# Shaping a minibinder for a sugar transporter's IIA subunit

The starting design is a 72-residue minibinder, two helices joined by a loop, set against a mostly helical face of the PTS lactose/cellobiose transporter subunit IIA from Coriobacteriales. However reasonable they look, all structures and binding effects here are computed, not measured.

Target sequence: MDEDEISAVAMKVILNAGDARNCLDEATAKLEAFDFDGVEKALEEADQKILLAHNAQTGMIQRQAAGEKFEYSLLLVHAQDTLMTIDAELHLFKRLVPVFKALKAQN

Starting design: NDDNEEIIEMILNIIEEVRRDYEEFIEEIDEIAEDNPDNDDMQRYAEIIKRRAAAVHRSQTSFLLDLARALQ

Predicted complex (target, then binder):
């Protein structure tokens, strides 16, 4: 895989992860309004964006595991760091939704 | 407050779920690296991913513990 191809994969990961972050910002705004239906809808949209980013990353990792040589790229490292961070935020947010609901019900 | 015991238990369960997911992820990365012992780029990549996953895991656990303590 040449540098241009690696950069295209990295950009696809970054763009889809960024779209997921925008969905998380929307989920936060819905949470501030106690609109839990809106929270879950925004989190579902974030899931779809994260899946697209993961699919791009998984395809590249499988080619490396099959023996294809890839040059080290700072853009690719940044893309994967961005994806991992946003994916972790999404999963934690989803697990905390019941906690937020319980806290709201007590107040 | 008296109602917080159930919410604290929910948070403790989430901590266990996060730990389990983290451990499964590390195992998957380790298997890929072990299956490709002569691929130097793959070995380096696996180490970077694992270090970052560990840092994320520590941050999530610390936040959840602080949240549970605030409710005690």
């Amino acid at each position: 895989m040449d540098e241009d191809e690696i950069s295209a994969v990295a950009m696809k990961v970054i763009l889809n992860a960024g779209d997921a972050r925008n969905c998380l910002d929307e989920a936060t705004a819905k949470l501030e309004a106690f609109d839990f239906d809106g929270v879950e809808k925004a989190l579902e949209e974030a899931d779809q964006k994260i899946l697209l980013a993961h699919n791009a990353q998984t395809g590249m990792i499988q080619r490396q595991a099959a023996g294809e040589k890839f040059e080290y790229s700072l853009l690719l490292v940044h893309a994967q760091d961005t994806l991992m961070t946003i994916d972790a935020e999404l999963h934690l947010f989803k697990r905390l939704v019941p906690v937020f609901k319980a806290l709201k019900a007590q107040n | 407050n008296d109602d917080n015991e159930e919410i604290i238990e929910m948070i403790l369960n989430i901590i266990e779920e996060v730990r389990r997911d983290y451990e499964e992820f590390i195992e998957e990365i380790d298997e890929i690296a072990e299956d490709n012992p002569d691929n130097d780029d793959m070995q380096r990549y696996a180490e970077i991913i694992k270090r970052r996953a560990a840092a994320v895991h520590r941050s999530q656990t610390s936040f959840l513990l602080d949240l549970a303590r605030a409710l005690q």

Residues belong to the binder unless marked as the target's. On helix 1, Ile7, Met10 and Ile11 cover a nonpolar patch formed by target Pro98, Val99, Ala102 and Leu103. Ile14 rests against target Arg95, which forms salt bridges with Glu17 and Asp21. On helix 2, Tyr45 hydrogen-bonds to target Gln80, Arg52 pairs with target Asp81, and Leu64 meets target Leu92.

## Ile14→Phe/Arg52→Lys/Val56→Ile

Q: How does the starting design respond to two larger nonpolar residues and a shorter basic one?

A: The predicted effect is negative. Ile14 lay against target Arg95, Arg52 formed a salt bridge with target Asp81, and Val56 grazed target Met84 and Ala88. The new design cannot be placed reliably, leaving the cause open. The start remains the running best.

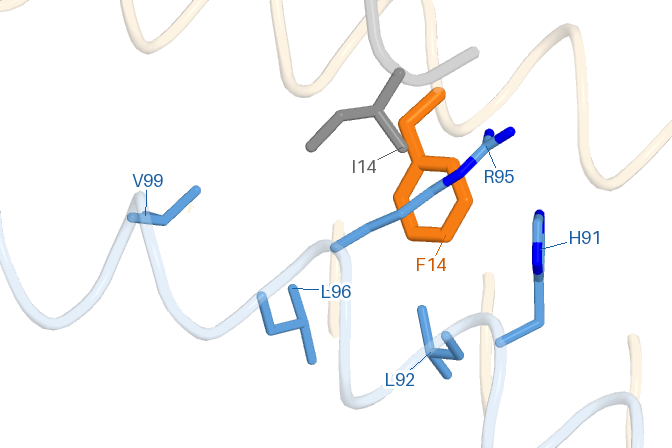
Ile14→Phe near target Leu92, Arg95 and Leu96, with the old side chain gray, the new one orange and target residues blue. These views use one predicted model apiece and draw its polar contacts as dashes; only those that persist from model to model count as bonds in the text.

## Asn36→Ile/Tyr45→Thr/Gln60→Asn

Q: What follows from a greasier loop and shorter side chains on helix 2?

A: Predicted affinity is lower, and no clear binding arrangement emerges. Asn36 only brushed target Ala65, but Tyr45 hydrogen-bonded to target Gln80, and Gln60 to the backbone of target Ala88. Threonine and asparagine can also make hydrogen bonds, yet may not reach these partners.

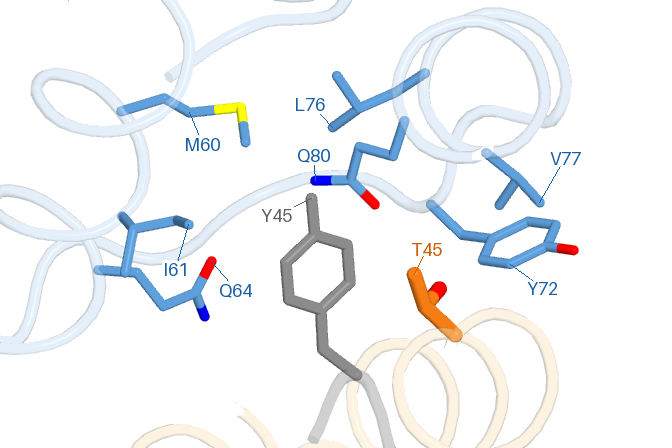
Tyr45→Thr near target Leu76, Val77 and Gln80.

## Met42→Tyr/Ile48→Ala/Arg52→Lys

Q: Do these replacements, all on helix 2, help or hurt?

A: They are expected to help, and this design becomes the running best. Tyr42 keeps methionine's packing against target Gln64, though not target Ala65. Neither residue at position 48 makes a lasting contact. Lys52 gives up arginine's salt bridge but lies against both target Asp81 and Met84, and Ile49 now meets that methionine too. Better burial of its nonpolar side chain may explain the gain.

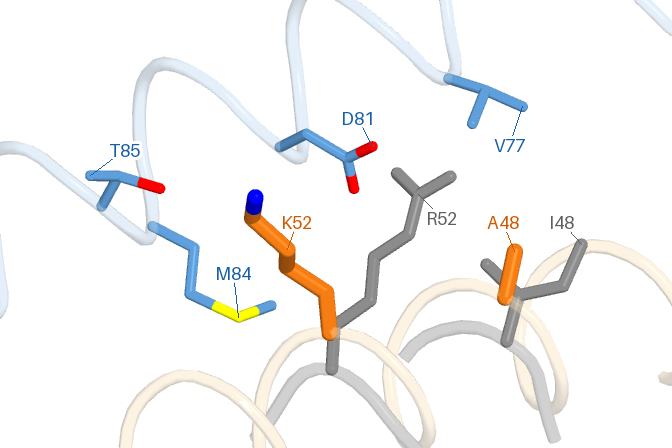
Arg52→Lys/Ile48→Ala near target Val77, Asp81 and Met84.

## Ile11→Phe/Asn36→Gln/Lys52→Leu

Q: What if position 52 loses its charge while positions 11 and 36 grow?

A: The design underperforms badly in silico, with no dependable placement. Ile11 sat against target Val99, Lys52 against target Asp81 and Met84, and Asn36 was peripheral. Leucine could suit the methionine but offers the aspartate nothing, and phenylalanine may crowd the valine.

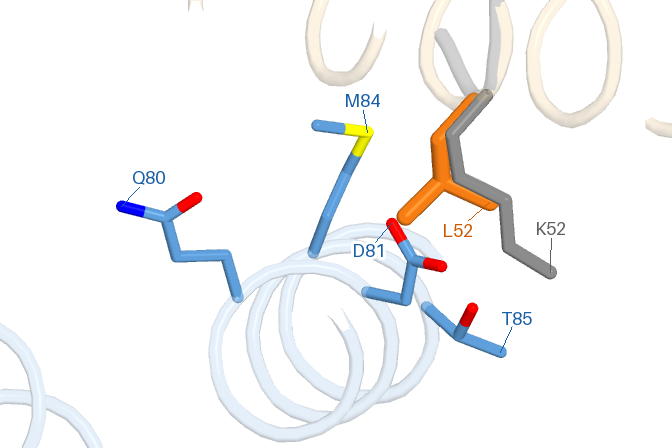
Lys52→Leu laid onto the earlier design's pose, near target Asp81 and Met84.

## Asn1→His/Ile14→Leu/Asp41→Trp/Gln60→Met

Q: How does this more hydrophobic combination fare?

A: Its predicted effect is strongly negative, and its position on the target is uncertain. Asn1 had no stable partner, while Ile14 touched target Arg95. Asp41 and Gln60 hydrogen-bonded to the target backbone at Phe70 and Ala88, respectively. Tryptophan and methionine probably cannot reproduce those bonds.

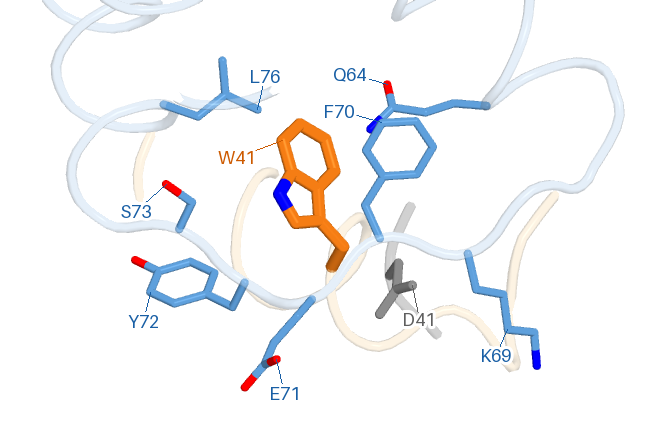
Asp41→Trp beside target Lys69, Phe70 and Tyr72.

## Ile11→Phe/Arg44→Lys/Lys52→Val

Q: What happens when Phe11 is combined with lysine at 44 and valine at 52?

A: Predicted affinity is far lower, with no convincing complex. Ile11 had covered target Val99, and Arg44 target Tyr72. Lysine lacks arginine's flat guanidinium group, which suits aromatic rings. Valine, short and a weaker helix former, may fail to span target Asp81 and Met84 as Lys52 did.

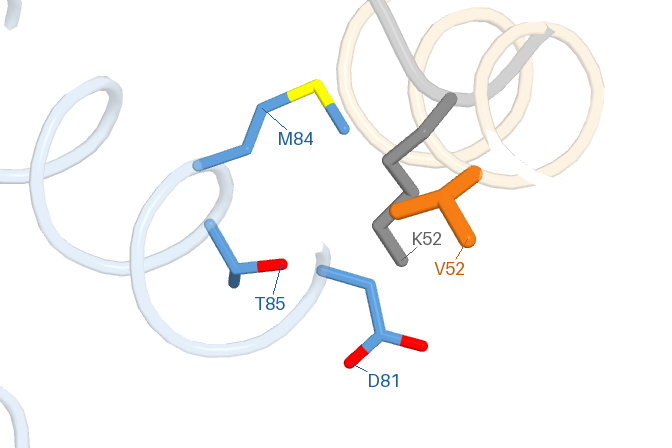
Lys52→Val near target Asp81, Met84 and Thr85.

## Asp21→Pro/Ile32→Val/Leu71→Ile

Q: What does a proline in helix 1 do alongside two conservative replacements?

A: The set is predicted to be harmful. Pro21 loses aspartate's salt bridge to target Arg95 and may distort the helix. Val32 only skims target Ala65, where isoleucine packed. Ile71 sits closer against target Leu103, and Ile14 and Asp41 gain contacts, but these apparently do not compensate.

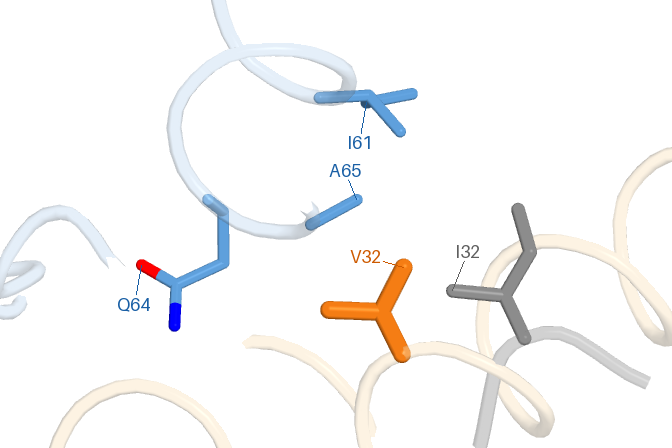
Ile32→Val near target Ile61, Gln64 and Ala65.

## Ile14→Val/Phe25→Ile/Asp41→Glu/Arg44→Met

Q: How does trimming helix 1 combine with reworking the start of helix 2?

A: It is expected to hurt. Val14 still meets target Arg95, but position 25 lets go of target Met84, and position 44 of target Tyr72. Glu41 keeps aspartate's charge yet loses its backbone hydrogen bond to target Phe70, suggesting that length matters. Ile49 also leaves target Gln80 and Met84.

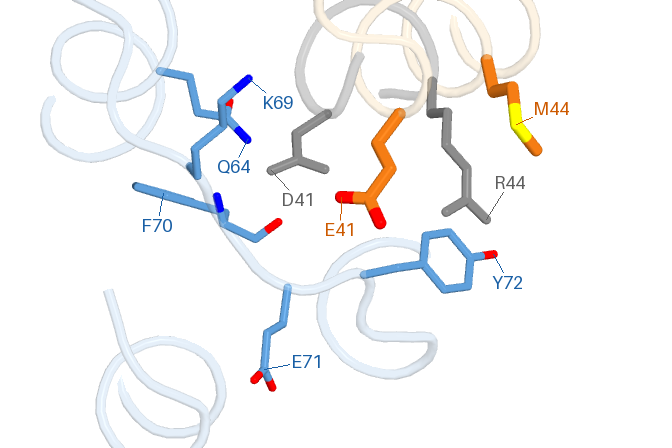
Asp41→Glu/Arg44→Met beside target Phe70, Glu71 and Tyr72.

## Val18→Met/Arg44→Glu/Lys52→Arg/Gln60→Met

Q: What comes of restoring Arg52 together with a charge reversal and two methionines?

A: Predicted affinity is much lower, and the placement is unresolved. Val18 hardly reached target Arg95, while Lys52 covered target Asp81 and Met84. The start had a defined interface with Arg52, so likelier causes are losing Arg44's contact with target Tyr72 or Gln60's bond to target Ala88.

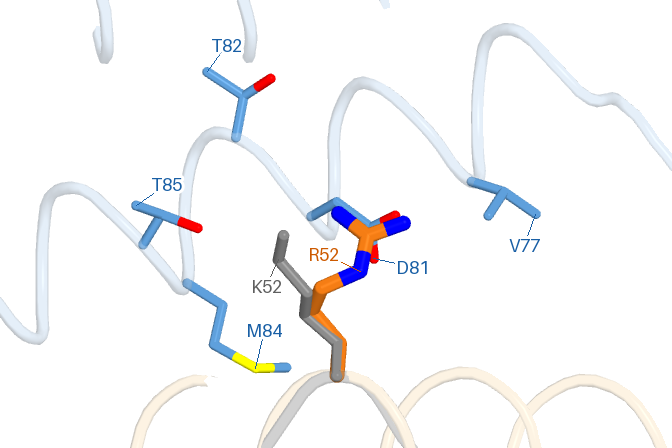
Lys52→Arg laid onto the earlier design's pose, near target Asp81 and Met84.

## Tyr45→Trp/Lys52→Arg/Leu64→Phe

Q: How do bulkier side chains along helix 2 compare?

A: They are predicted to be very harmful. In the running best, Tyr45 nestles among target Tyr72, Leu76 and Val77 and hydrogen-bonds to the target backbone at Glu71 and Ser73. Tryptophan is larger and lacks the hydroxyl. Phe64 might also crowd target Leu92, though no trustworthy placement is available to check either idea.

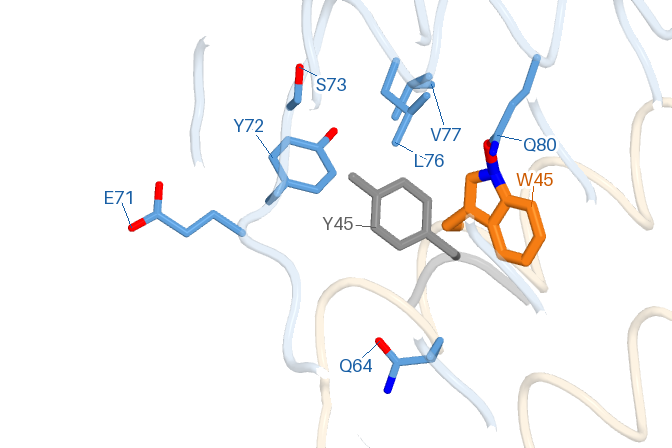
Tyr45→Trp among target Tyr72, Leu76, Val77 and Gln80.

## Arg19→Tyr/Asn39→Asp/Asp41→Gly

Q: What if the aspartate moves from 41 to 39, with tyrosine at 19?

A: The predicted effect is positive, and all three replacements are carried forward. Asn39 bonded to the backbone of target Gln64. Asp39, in the connecting loop, still bonds to that residue and takes over the packing and backbone hydrogen bond at target Phe70 that Gly41 gives up. Tyr42 also joins target Phe70, so a closer fit to this target loop seems a plausible cause. Position 19 stays off the interface.

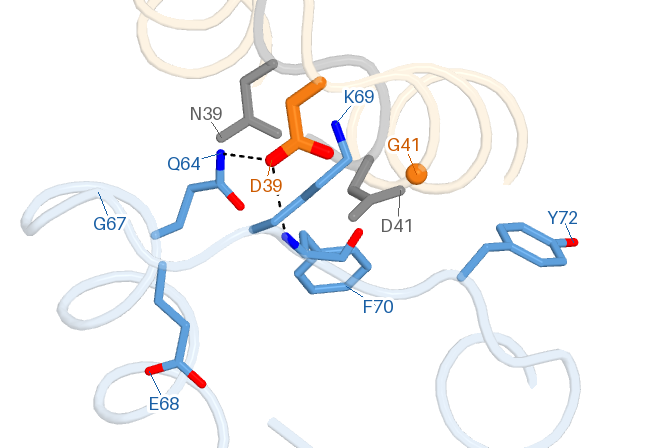
Asn39→Asp/Asp41→Gly beside target Gln64, Lys69 and Phe70.

## Asp3→Lys/Ile7→Leu/Asp39→Leu/Phe63→Ile

Q: What results from removing two acids and reshaping two nonpolar residues?

A: This design underperforms in silico. Leu39 touches target Gln64 but lacks aspartate's hydrogen bonds, and Tyr42 and Tyr45 leave target Phe70. Leu7 sits more loosely on target Ala102 and Leu103, and Ile63 loses already faint contacts. Lys3 retains the bond to target Gln106, which uses the binder's backbone.

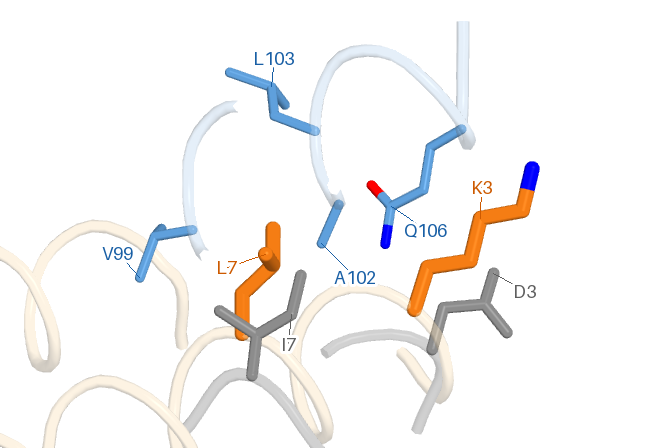
Ile7→Leu/Asp3→Lys near target Ala102, Leu103 and Gln106.

## Asp3→Leu/Glu17→Asp/Arg44→Gln/Lys52→Gln

Q: Does it matter if three charged residues become neutral and an acid is shortened?

A: Yes, predicted affinity is far lower, which the contacts only partly explain. Positions 17, 44 and 52 keep their partners. Leu3 touches target Gln106 without the backbone hydrogen bond, Ile11 leaves target Val99, and Ile49 leaves target Met84. Removing positive charge beside target Asp81 may contribute.

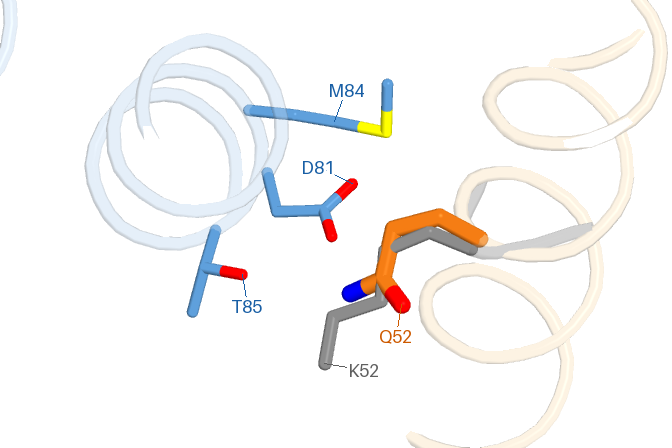
Lys52→Gln near target Asp81, Met84 and Thr85.

## Arg20→Glu/Glu34→Asp/Val56→Ile/Phe63→Leu

Q: How do acidic replacements on helix 1 and nonpolar ones on helix 2 perform together?

A: The design outperforms the running best in silico and takes its place. Val56 merely grazed the target, whereas Ile56, one carbon larger, rests on target Met84 and Thr85. Gln60 adds packing on target Ala88, although Ala53 leaves target Met84. Positions 20 and 34 lack steady partners and 63 stays marginal, making Ile56 a likely but unproven contributor.

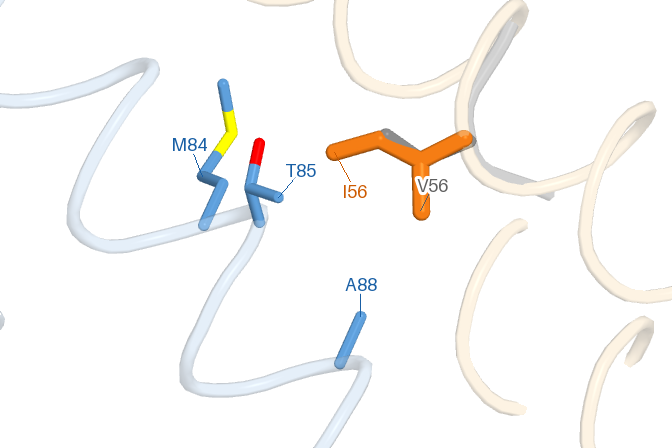
Val56→Ile near target Met84, Thr85 and Ala88.

## Ile7→Leu/Ala48→Gly/Ile56→Val

Q: What is the effect of an isomer swap and two side chains each losing a carbon?

A: It is expected to hurt considerably. Gly48 loses the contact alanine now makes with target Val77 and may loosen helix 2. Val56 keeps target Met84 but drops target Thr85, while Asp39, Tyr42 and Arg44 lose interactions with the target loop. Broader packing by Leu7 and a salt bridge from Lys52 to target Asp81 do not offset the decline.

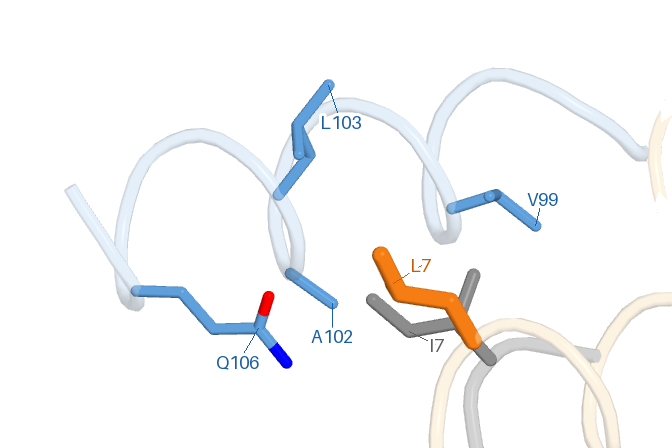
Ile7→Leu near target Val99, Ala102, Leu103 and Gln106.

## Asp3→Gly/Asp38→Gly/Arg69→Ala

Q: What if charged residues around the periphery are cut back?

A: The predicted effect is negative. Gly3 loses the backbone bond to target Gln106, position 38 still just brushes target Lys69, and binder position 69 remains without a partner. Asp39's hydrogen bond to target Phe70 disappears, as does packing there by Tyr42 and Tyr45, perhaps because Gly38 makes the loop more flexible.

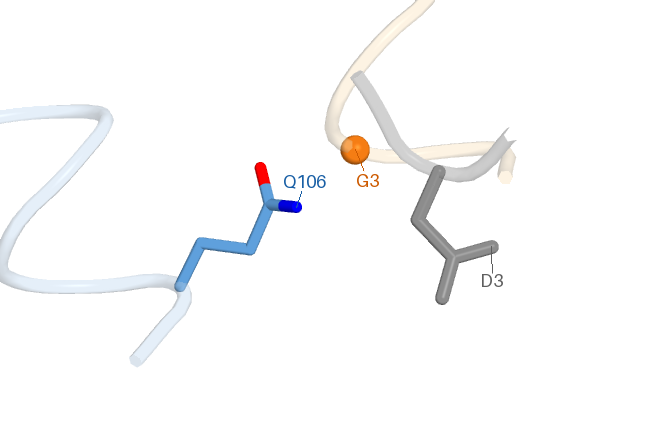
Asp3→Gly beside target Gln106.

## Ile7→Leu/Asp39→Leu/Arg44→Ile/Ile49→Glu

Q: How does this redistribution of charged and nonpolar residues fare?

A: It is predicted to be highly harmful, and no reliable arrangement is found. Ile7 had met target Ala102 and Leu103, while Asp39 and Arg44 held the target loop. Ile49 lay on target Gln80 and Met84, where glutamate could bury a charge unfavorably close to target Asp81.

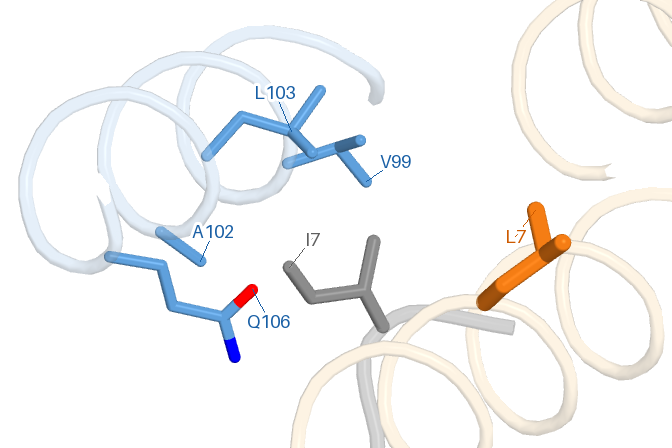
Ile7→Leu laid onto the earlier design's pose, near target Ala102 and Leu103.

## The best design and what the target wants

The best design comes from adding Arg20→Glu/Glu34→Asp/Val56→Ile/Phe63→Leu to the retained Met42→Tyr/Ile48→Ala/Arg52→Lys and Arg19→Tyr/Asn39→Asp/Asp41→Gly. It far outperforms the start in silico, with a confidently modelled interface.

Final design: NDDNEEIIEMILNIIEEVYEDYEEFIEEIDEIADDNPDDDGYQRYAEAIKRKAAAIHRSQTSLLLDLARALQ

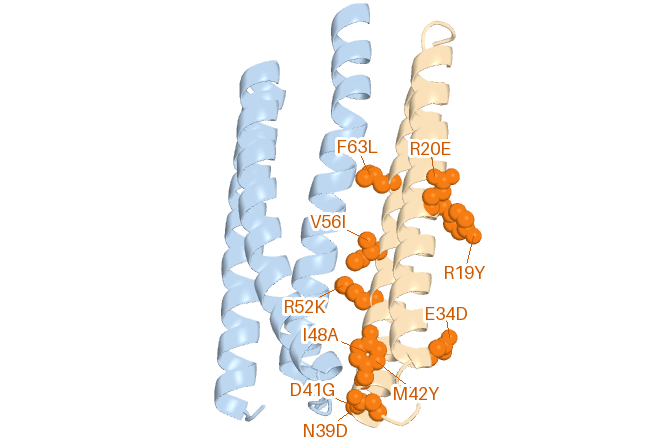
The final complex, with the target pale blue, the binder pale orange and side chains that differ from the start as orange spheres.

Since replacements always came in groups, preferences at single positions are inferences. On helix 1, the predictions favor aliphatic Ile7, Met10 and Ile11 over the patch around target Val99, with Ile14 and the acids Glu17 and Asp21 surrounding target Arg95.

In the middle, they favor enclosing target Met84 with Phe25, Ile49, Ile56 and Lys52, whose positive charge also suits target Asp81. Small Ala48 fits against target Val77, long polar Gln60 reaches the backbone of target Ala88, and Leu64 covers target Leu92. At the target loop, they favor a hydrogen-bonding Asp39 and aromatic Tyr42 and Tyr45 around target Phe70, with Arg44 against target Tyr72.

The predictions disfavor sets that put larger aromatics at 11, 14, 45 or 64, neutralize position 52, replace Arg44 or Gln60, or introduce proline at 21 or a charge at 49. Glycine depends on location: it appears in a favored set at 41, where a neighbor takes over the contacts, and in disfavored sets at 3, 38 and 48.